# Tuning a minibinder against 4-hydroxy-tetrahydrodipicolinate synthase

The starting design is a 78-residue helical minibinder that lays its first and third helices across loops and helices of its target, 4-hydroxy-tetrahydrodipicolinate synthase from Methanopyrus kandleri. All structures and outcomes here are computed predictions, plausible but untested by experiment.

Target sequence: MGFQIEGVIPALITPFTDDLKGINEEGLRENVSRLLEAGVHGVVPAGTTGESSTLSHAEHRRVIEIVVDEVNGKVPVIAGAGSNSTREALELSTYAEDVGADAILSVVPYYNKPPQEGLFIHFSKIAEAVECPIILYNVPSRTGCALEPETAAKLAEEYSHIVGVKEASGDLDVVQRFIEETPDDFILLSGVDELTLPILAVGGVGVISVTANVAPELMVEMYEAWKSGDVERARELHYELLPLHRALFTETNPIPVKAAVELVGMASSPPRPPLKEAREDTKELLRRELKKLGLLPEGG

Starting binder sequence: SQKERDMPFLIGIWNLEYEYLKVGRRIRRKRRAGEDDSADVARAREILRQMLALARRIEDPRGRRRAIKRDEFLLGRL

The predicted pose of the binder on its target:
């Protein structure tokens, strides 16, 4: 009932048709339904893991429509809608809002490496164009530049619907500075599965998770154990999941997770070019780690 | 603590904002279609009035200011 963004939020993969020319719409619905049954606290369609960079605008809109329809108000839908072009980000953000996304996820512009003043301008224009909540997405390893906590604080002060950040720098000092410098109601979500428990401990509220595509119940259990004060159970699950988190990044995301989704019997496909199907050694590693966690279907 | 005392008002605002966003999508759809949006506009205004009442009860000055600014932003677009 409350519109709260917290907990375990899968960054959804996008299953394509066999020829990679279209969206496997039935498969996407089945994946969303399965994740909802597992108790996830939200979903992110059309982000990095959803291969937003190779979706046409029509496909991007369609993926969000399908996910919004399938979720049917049960949890927040946080649509990937960022770009390194402010004009394109405005277009994607208004599309996402109009088709019913509850919030948008807006990545720091990549490749063109804006200065902090440029980031302020970019996100200000997005905030002025939509009414829905905005989650900023800091991922320096992909963008080549970083959103500074001071800039995020200025944005949050100016636009109260800039509600948080997906923090994927991998640096807990950066995470702590975001929490320290932003308003008390500004949320932080881990963008790094391996850092979920540490980030919860320093004041983060959840994770936008790659691992949750294939191990949603375990991720939810880890989060709920932490939230209920069962820190020993949360730590046990953290270490049980850690090898799978690592396995999912032996190649560029989402190459491994799309293979893992296939292995657990959910709807997947190879990624679109310029990415490629996971290597055989990656698939073997994933099979081993998924088996240890009891996630392979019968006969697997 | 101040955060604990403010949380019920923040939760109330979040619930109302969720409803406001649904009404806002209907308004935008109706305006594009040339349809009568007056009932939805009235509902949106009532939601904003309720959000403002809760915002004024927030003790934390930074949080209160941001919540009031949010309401003003939404009202200006309506």
């Amino acid at each position: 009932m409350g519109f709260q963004i917290e907990g375990v939020i899968p960054a959804l993969i996008t299953p394509f048709t066999d020829d990679l020319k279209g969206i496997n719409e039935e498969g996407l619905r089945e994946n969303v339904s399965r994740l909802l049954e597992a108790g996830v606290h939200g979903v992110v369609p059309a982000g990095t893991t959803g291969e937003s960079s190779t979706l046409s605008h029509a496909e991007h809109r369609r993926v969000i429509e399908i996910v919004v329809d399938e979720v049917n108000g049960k949890v927040p839908v946080i649509a990937g809608a960022g770009s390194n072009s402010t004009r394109e980000a405005l277009e994607l953000s208004t599309y996402a809002e109009d088709v019913g996304a509850d919030a948008i996820l807006s990545v720091v512009p990549y490749y063109n490496k804006p200065p902090q003043e440029g980031l302020f301008i970019h996100f200000s224009k997005i905030a002025e164009a939509v009414e829905c909540p905005i989650i900023l997405y800091n991922v320096p390893s992909r963008t080549g530049c970083a959103l500074e906590p001071e800039t995020a604080a200025k944005l949050a002060e100016e636009y109260s619907h800039i509600v948080g950040v997906k923090e994927a720098s991998g640096d807990l000092d950066v995470v702590q500075r975001f929490i320290e410098e932003t308003p008390d109601d500004f949320i932080l979500l881990s963008g790094v599965d391996e850092l979920t428990l540490p980030i919860l401990a320093v004041g983060g509220v959840g994770v936008i998770s790659v691992t949750a595509n294939v191990a949603p119940e375990l991720m939810v259990e880890m989060y709920e154990a932490w939230k209920s004060g069962d820190v020993e159970r949360a730590r046990e699950l953290h270490y049980e999941l850690l090898p799978l988190h690592r396995a999912l990044f032996t190649e560029t995301n989402p190459i491994p997770v799309k293979a893992a989704v296939e292995l657990v019997g959910m709807a997947s496909s190879p990624p679109r070019p310029p990415l490629k199907e996971a290597r055989e050694d990656t698939k073997e590693l994933l099979r081993r780690e998924l088996k240890k966690l009891g996630l392979l279907p019968e006969g697997g | 603590s101040q955060k604990e005392r403010d949380m019920p008002f923040l939760i109330g605002i979040w619930n109302l904002e969720y409803e406001y966003l649904k009404v806002g999508r209907r308004i935008r759809r109706k305006r594009r279609a040339g349809e009568d949006d007056s009932a939805d506009v009235a509902r949106a205004r009532e939601i904003l009035r309720q959000m403002l009442a809760l915002a004024r009860r927030i003790e934390d000055p930074r949080g209160r200011r941001r919540a009031i600014k949010r309401d003003e932003f939404l009202l200006g677009r309506l």

The binder's first helix runs from target residues Gly2, Phe3 and Gln4 to the acidic pair Glu97 and Asp98. Its third helix faces more target carboxylates, including Glu157, Glu158 and Asp185. Both helices meet the target loop that carries Glu131. This design is our first running best, and every swap below is made in the binder.

## 1. p.Arg28Ile

Arg28, in the binder's first helix, rests against target Glu97 and forms salt bridges with Glu97, Asp98 and Glu131. Does predicted binding get worse or better with p.Arg28Ile? Worse, most likely.

The candidate cannot be placed reliably on the target, so its contacts are unknown. A short, branched hydrocarbon cannot form salt bridges, and it probably leaves this acidic cluster without a partner. Arg28 stays.

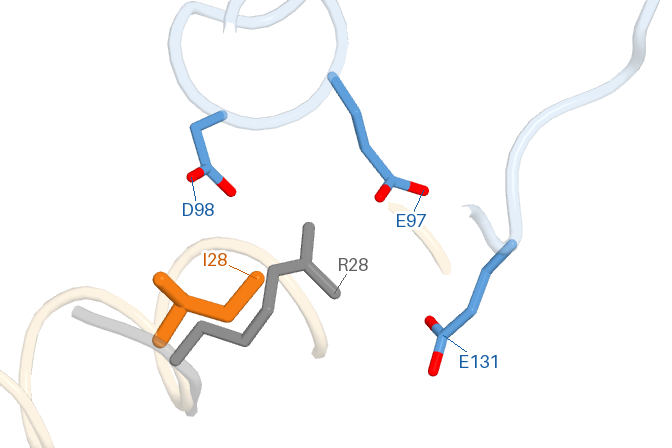
The p.Arg28Ile candidate is overlaid on the earlier pose, with the old side chain gray, the new one orange, and target Glu97, Asp98 and Glu131 blue. These views use one predicted model apiece and draw its polar contacts as dashes; the text counts only contacts that most of the models share.

## 2. p.Arg77Tyr

Near the end of the third helix, binder Arg77 hydrogen-bonds to the backbone of target Glu128 and lies against Glu131, forming a salt bridge with it. Is p.Arg77Tyr an upgrade or a downgrade for binding? A predicted downgrade.

No dependable bound arrangement emerges. Tyrosine both removes a charge and adds a rigid ring, and this candidate alone cannot tell us which matters. The swap is dropped.

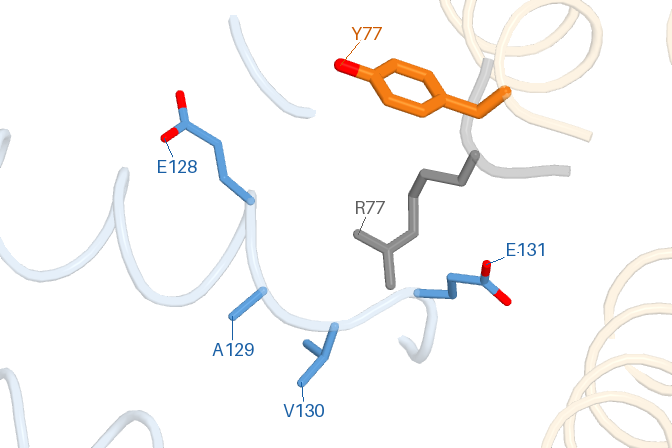
The p.Arg77Tyr candidate is overlaid on the earlier pose beside target Glu128, Ala129, Val130 and Glu131.

## 3. p.Arg28Asn

Return to binder Arg28 and its salt bridges with target Glu97, Asp98 and Glu131. Can you tell whether p.Arg28Asn improves or worsens binding? It is predicted to worsen it.

Again, the binder's placement is too uncertain to read. Asparagine can form hydrogen bonds, but it is short and neutral, so polarity alone seems insufficient here. The running best is unchanged.

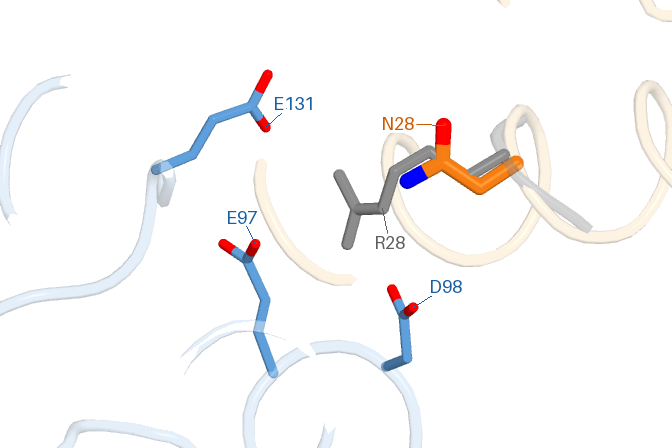
The p.Arg28Asn candidate is superimposed on the earlier pose near target Glu97, Asp98 and Glu131.

## 4. p.Arg65Glu

Arg65, in the binder's third helix, forms a salt bridge with Glu157 on a target helix. Could p.Arg65Glu cost the binder some of its grip? Yes, the modelled grip loosens.

There is no trustworthy structure to inspect, but reversing the charge would put one carboxylate near another, making repulsion a reasonable guess. Arg65 remains.

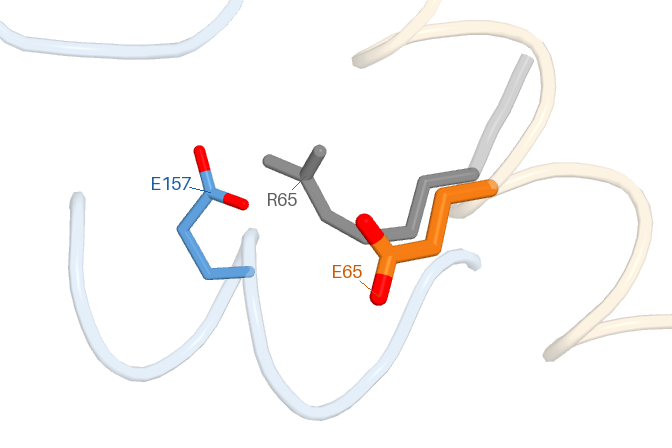
The p.Arg65Glu swap is shown with target Glu157.

## 5. p.Arg28Lys

Binder Arg28 still leans on target Glu97 and pairs with the charges of Glu97, Asp98 and Glu131. How would binding shift if the binder took on p.Arg28Lys? By prediction, it would hardly shift.

Lys28 keeps the salt bridges to Glu97 and Asp98, though not the one to Glu131. Set beside isoleucine and asparagine, this suggests that the position needs a positive charge on a long, flexible side chain. With no clear gain, the running best keeps arginine.

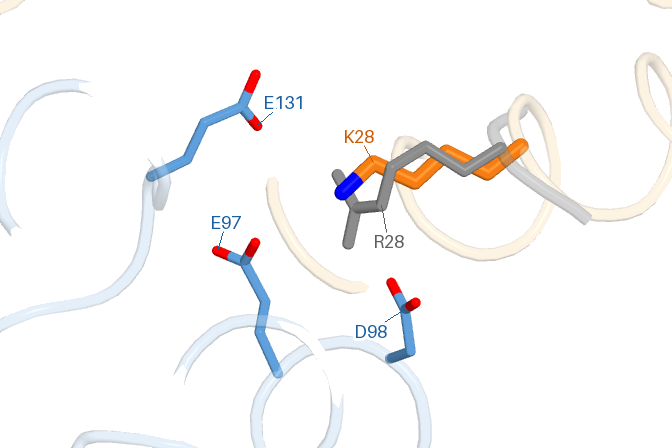
The p.Arg28Lys swap is shown with target Glu97, Asp98 and Glu131.

## 6. p.Gly63Val

Gly63, early in the binder's third helix, makes no consistent contact with the target. Does p.Gly63Val enhance binding? Yes, and the predicted gain is large.

Val63 nestles against target Asp184 and Asp185. Next door, binder Arg62 gains packing against target Glu157 and hydrogen bonds to the backbones of Glu181 and Thr182, while binder Arg70 loses a hydrogen bond to target His161. Valine probably fills space that glycine leaves empty, and it may also restrain the backbone. This candidate becomes the running best.

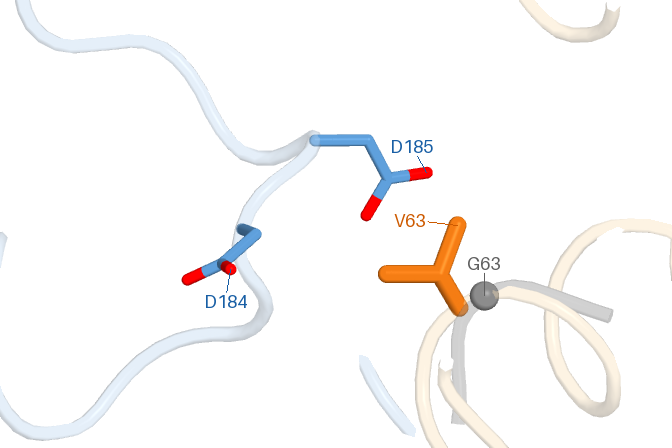
The p.Gly63Val swap is shown with target Asp184 and Asp185.

## 7. p.Glu17Tyr

Glu17, in the binder's first helix, only grazes target Glu131 and Pro133. Would you expect binding to get worse or better with p.Glu17Tyr? Far better, according to the prediction.

Tyr17 hydrogen-bonds to the backbone of Glu131 and sits against Pro133. Binder Trp14 gains contact with target Pro133 and Val163, and binder Tyr18 with target Asp102. Binder Arg70, meanwhile, lets go of the target's Glu131 backbone and His161.

The swap plausibly helps in two ways: it removes a negative charge from an acidic neighborhood, and it supplies a ring suited to proline's nonpolar surface, tipped with a hydroxyl that can reach the backbone. Tyr17 joins Val63 in the running best.

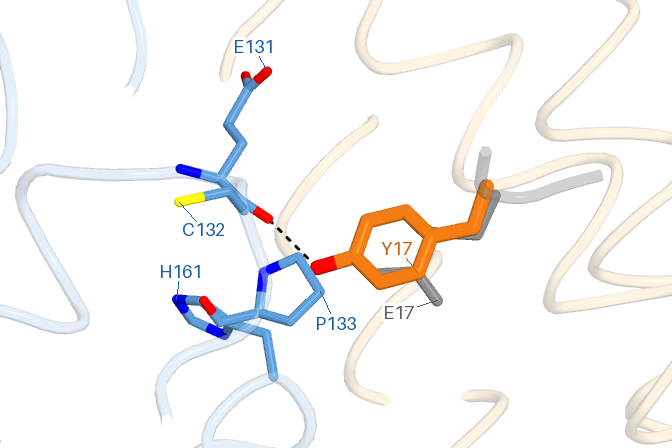
The p.Glu17Tyr swap is shown with target Glu131, Cys132, Pro133 and His161.

## 8. p.Arg70Gln

In the third helix, binder Arg70 now hydrogen-bonds to target Ser160 through its own backbone and also bonds to that serine's backbone. For binding, is p.Arg70Gln a step up or a step down? A computed step down.

Gln70 keeps the bond made by its own backbone but loses the other. Its shorter reach or its lack of positive charge may be responsible, though neither is established. The swap is set aside.

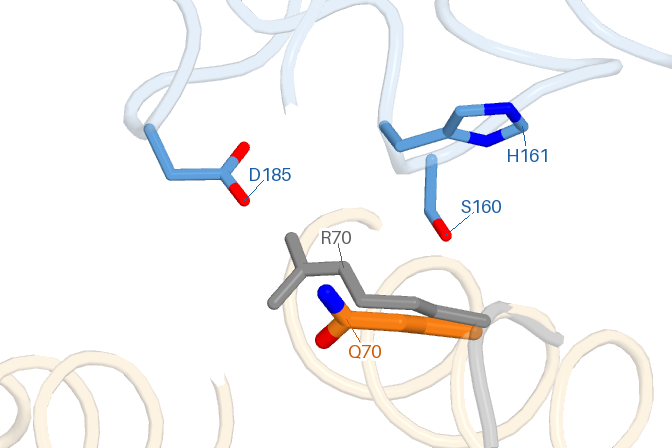
The p.Arg70Gln swap is shown with target Ser160, His161 and Asp185.

## 9. p.Arg70Leu

Start again from binder Arg70 and its hydrogen bonds with target Ser160. Does p.Arg70Leu improve or worsen binding? It improves it, in the model.

Leu70 only brushes target Ser160 and His161. Packing is also lost between binder Tyr20 and target Glu131, and between binder Arg28 and target Glu97, so the contacts do not explain the gain. Since leucine is neutral too, lost charge alone cannot account for glutamine's result. Perhaps a nonpolar side chain sits better against the binder's own helices. Leu70 is carried forward.

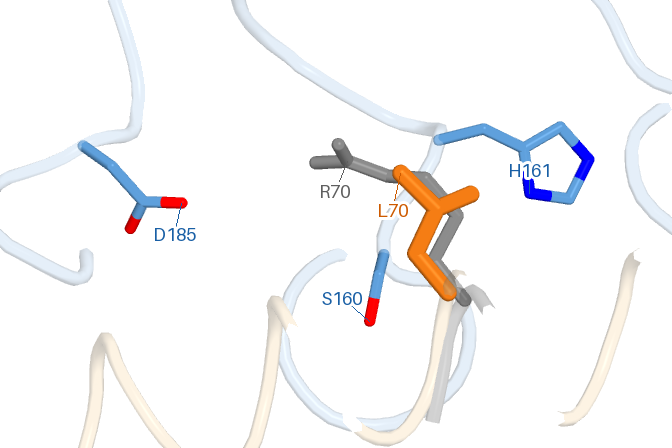
The p.Arg70Leu swap is shown with target Ser160, His161 and Asp185.

## 10. p.Arg77Lys

Binder Arg77 retains its hydrogen bond to the backbone of target Glu128, along with its packing and salt bridge at Glu131. Could p.Arg77Lys loosen the binder's hold? No, the predicted hold stays about as before.

Lys77 keeps the hydrogen bond and the packing without the salt bridge, which therefore looks dispensable. Elsewhere, binder Arg28 regains packing against target Glu97, and binder Lys69 loses its packing against target Glu158. The running best keeps Arg77.

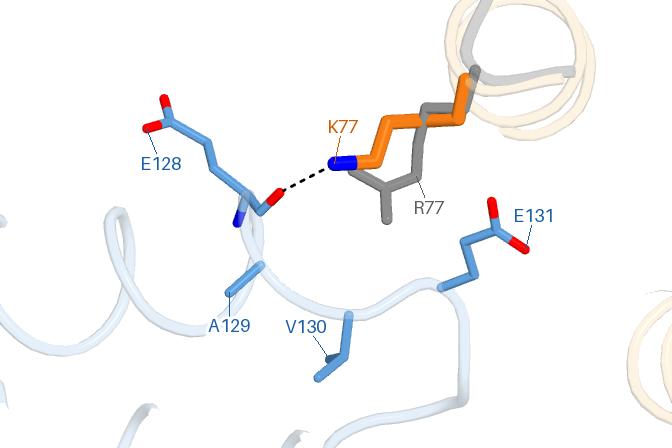
The p.Arg77Lys swap is shown with target Glu128, Ala129, Val130 and Glu131.

## 11. p.Leu74Asp

Leu74, in the binder's third helix, lies against target Glu131. How would binding respond to p.Leu74Asp? It would be expected to weaken.

Asp74 puts a negative charge close to Glu131, so repulsion probably replaces a comfortable nonpolar contact. Binder Tyr20 gains a hydrogen bond to Glu131 and binder Leu70 settles against target Ser160. However, binder Trp14, Arg25 and Lys69 lose contacts with target Gln4, Asp98 and the Glu158 backbone, respectively. Leu74 stays.

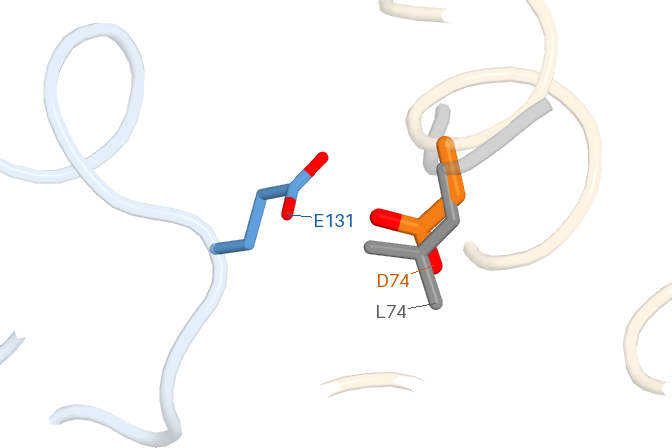
The p.Leu74Asp swap is shown with target Glu131.

## 12. p.Arg65Tyr

Binder Arg65 still forms its salt bridge with target Glu157. Does p.Arg65Tyr enhance binding? No, computed binding is essentially unaltered.

Tyr65 scarcely reaches Glu157, and binder Lys69 loses its hydrogen bond to that residue's backbone. The salt bridge thus seems optional, at least in this running best. That points to added negative charge as the likelier trouble with glutamate at this position. The swap is not kept.

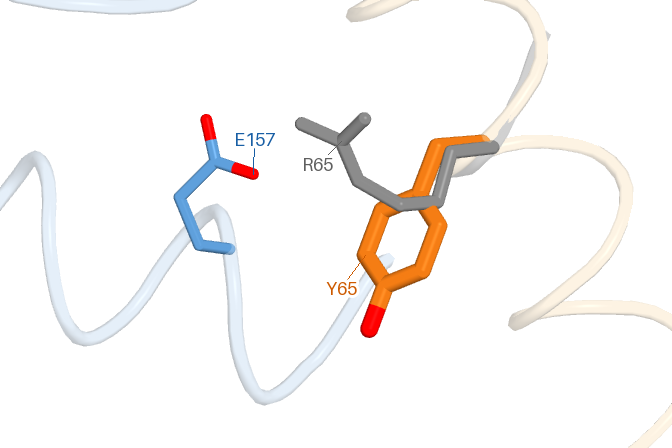
The p.Arg65Tyr swap is shown with target Glu157.

## 13. p.Lys69Glu

Lys69, in the binder's third helix, hydrogen-bonds to the backbones of target Glu157 and Glu158, and adds packing and a salt bridge at Glu158. Does predicted binding get worse or better with p.Lys69Glu? Most likely neither.

Glu69 makes only glancing contact with target Glu157 and Ser160, and binder Arg66 loses a hydrogen bond to the Ser160 backbone. The contacts do not explain why so little changes. Surface polar bonds compete with water and may be worth less than they appear. Lys69 remains.

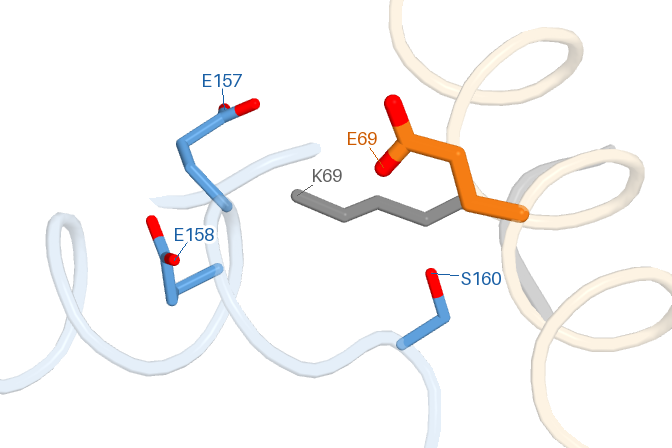
The p.Lys69Glu swap is shown with target Glu157, Glu158 and Ser160.

## 14. p.Arg77Gly

Glycine would remove the side chain with which binder Arg77 engages target Glu131 and the Glu128 backbone. Is p.Arg77Gly an upgrade or a downgrade? Neither; it is predicted to be a sideways move.

Gly77 hardly meets Glu131, while binder Arg28 regains packing against target Glu97. With lysine and glycine both tolerated, tyrosine's setback may reflect an awkward ring more than a lost charge, although it was tested in an earlier design. The running best is unchanged.

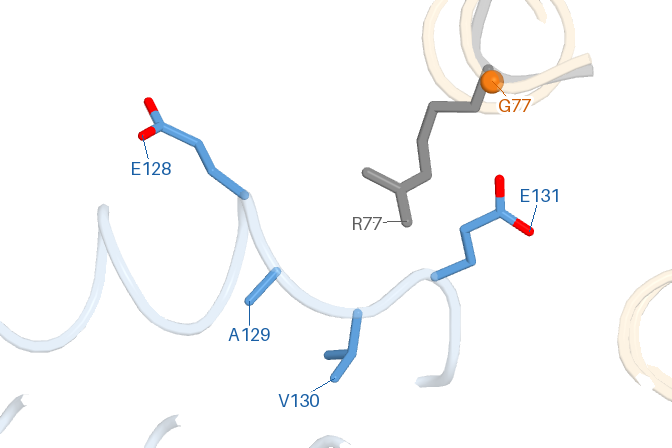
The p.Arg77Gly swap is shown with target Glu128, Ala129, Val130 and Glu131.

## What this target wants from a binder

The best design overall is candidate 9, which combines p.Glu17Tyr, p.Gly63Val and p.Arg70Leu and is predicted to bind far better than the start.

Final binder sequence: SQKERDMPFLIGIWNLYYEYLKVGRRIRRKRRAGEDDSADVARAREILRQMLALARRIEDPRVRRRAIKLDEFLLGRL

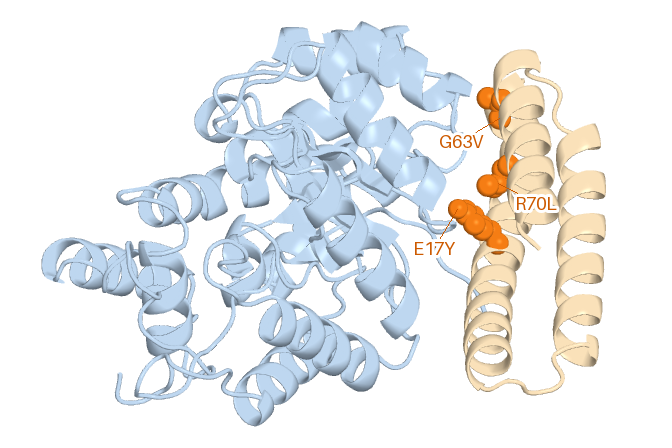
The final complex shows the target in pale blue and the binder in pale orange, with the side chains that differ from the start as orange spheres.

On the binder's first helix, the predictions favor tyrosine at position 17, against target Pro133 and the Glu131 backbone, and a long positive side chain at 28, facing target Glu97 and Asp98. On the third helix, they favor valine over glycine at 63, beside target Asp184 and Asp185, and leucine at both 70 and 74. Binder Trp14, Tyr18, Arg62 and Arg66 also carry much of the modelled interface, though no candidate tests them.

The predictions disfavor short neutral residues at 28, glutamine at 70, tyrosine at 77, and acidic residues at 17, 65 and 74. Yet this acidic surface does not seem to need every salt bridge, since those from binder positions 65, 69 and 77 can each be given up singly at little predicted cost. The favored binder keeps its positive charge at 28 and fits uncharged side chains closely against the target's loops.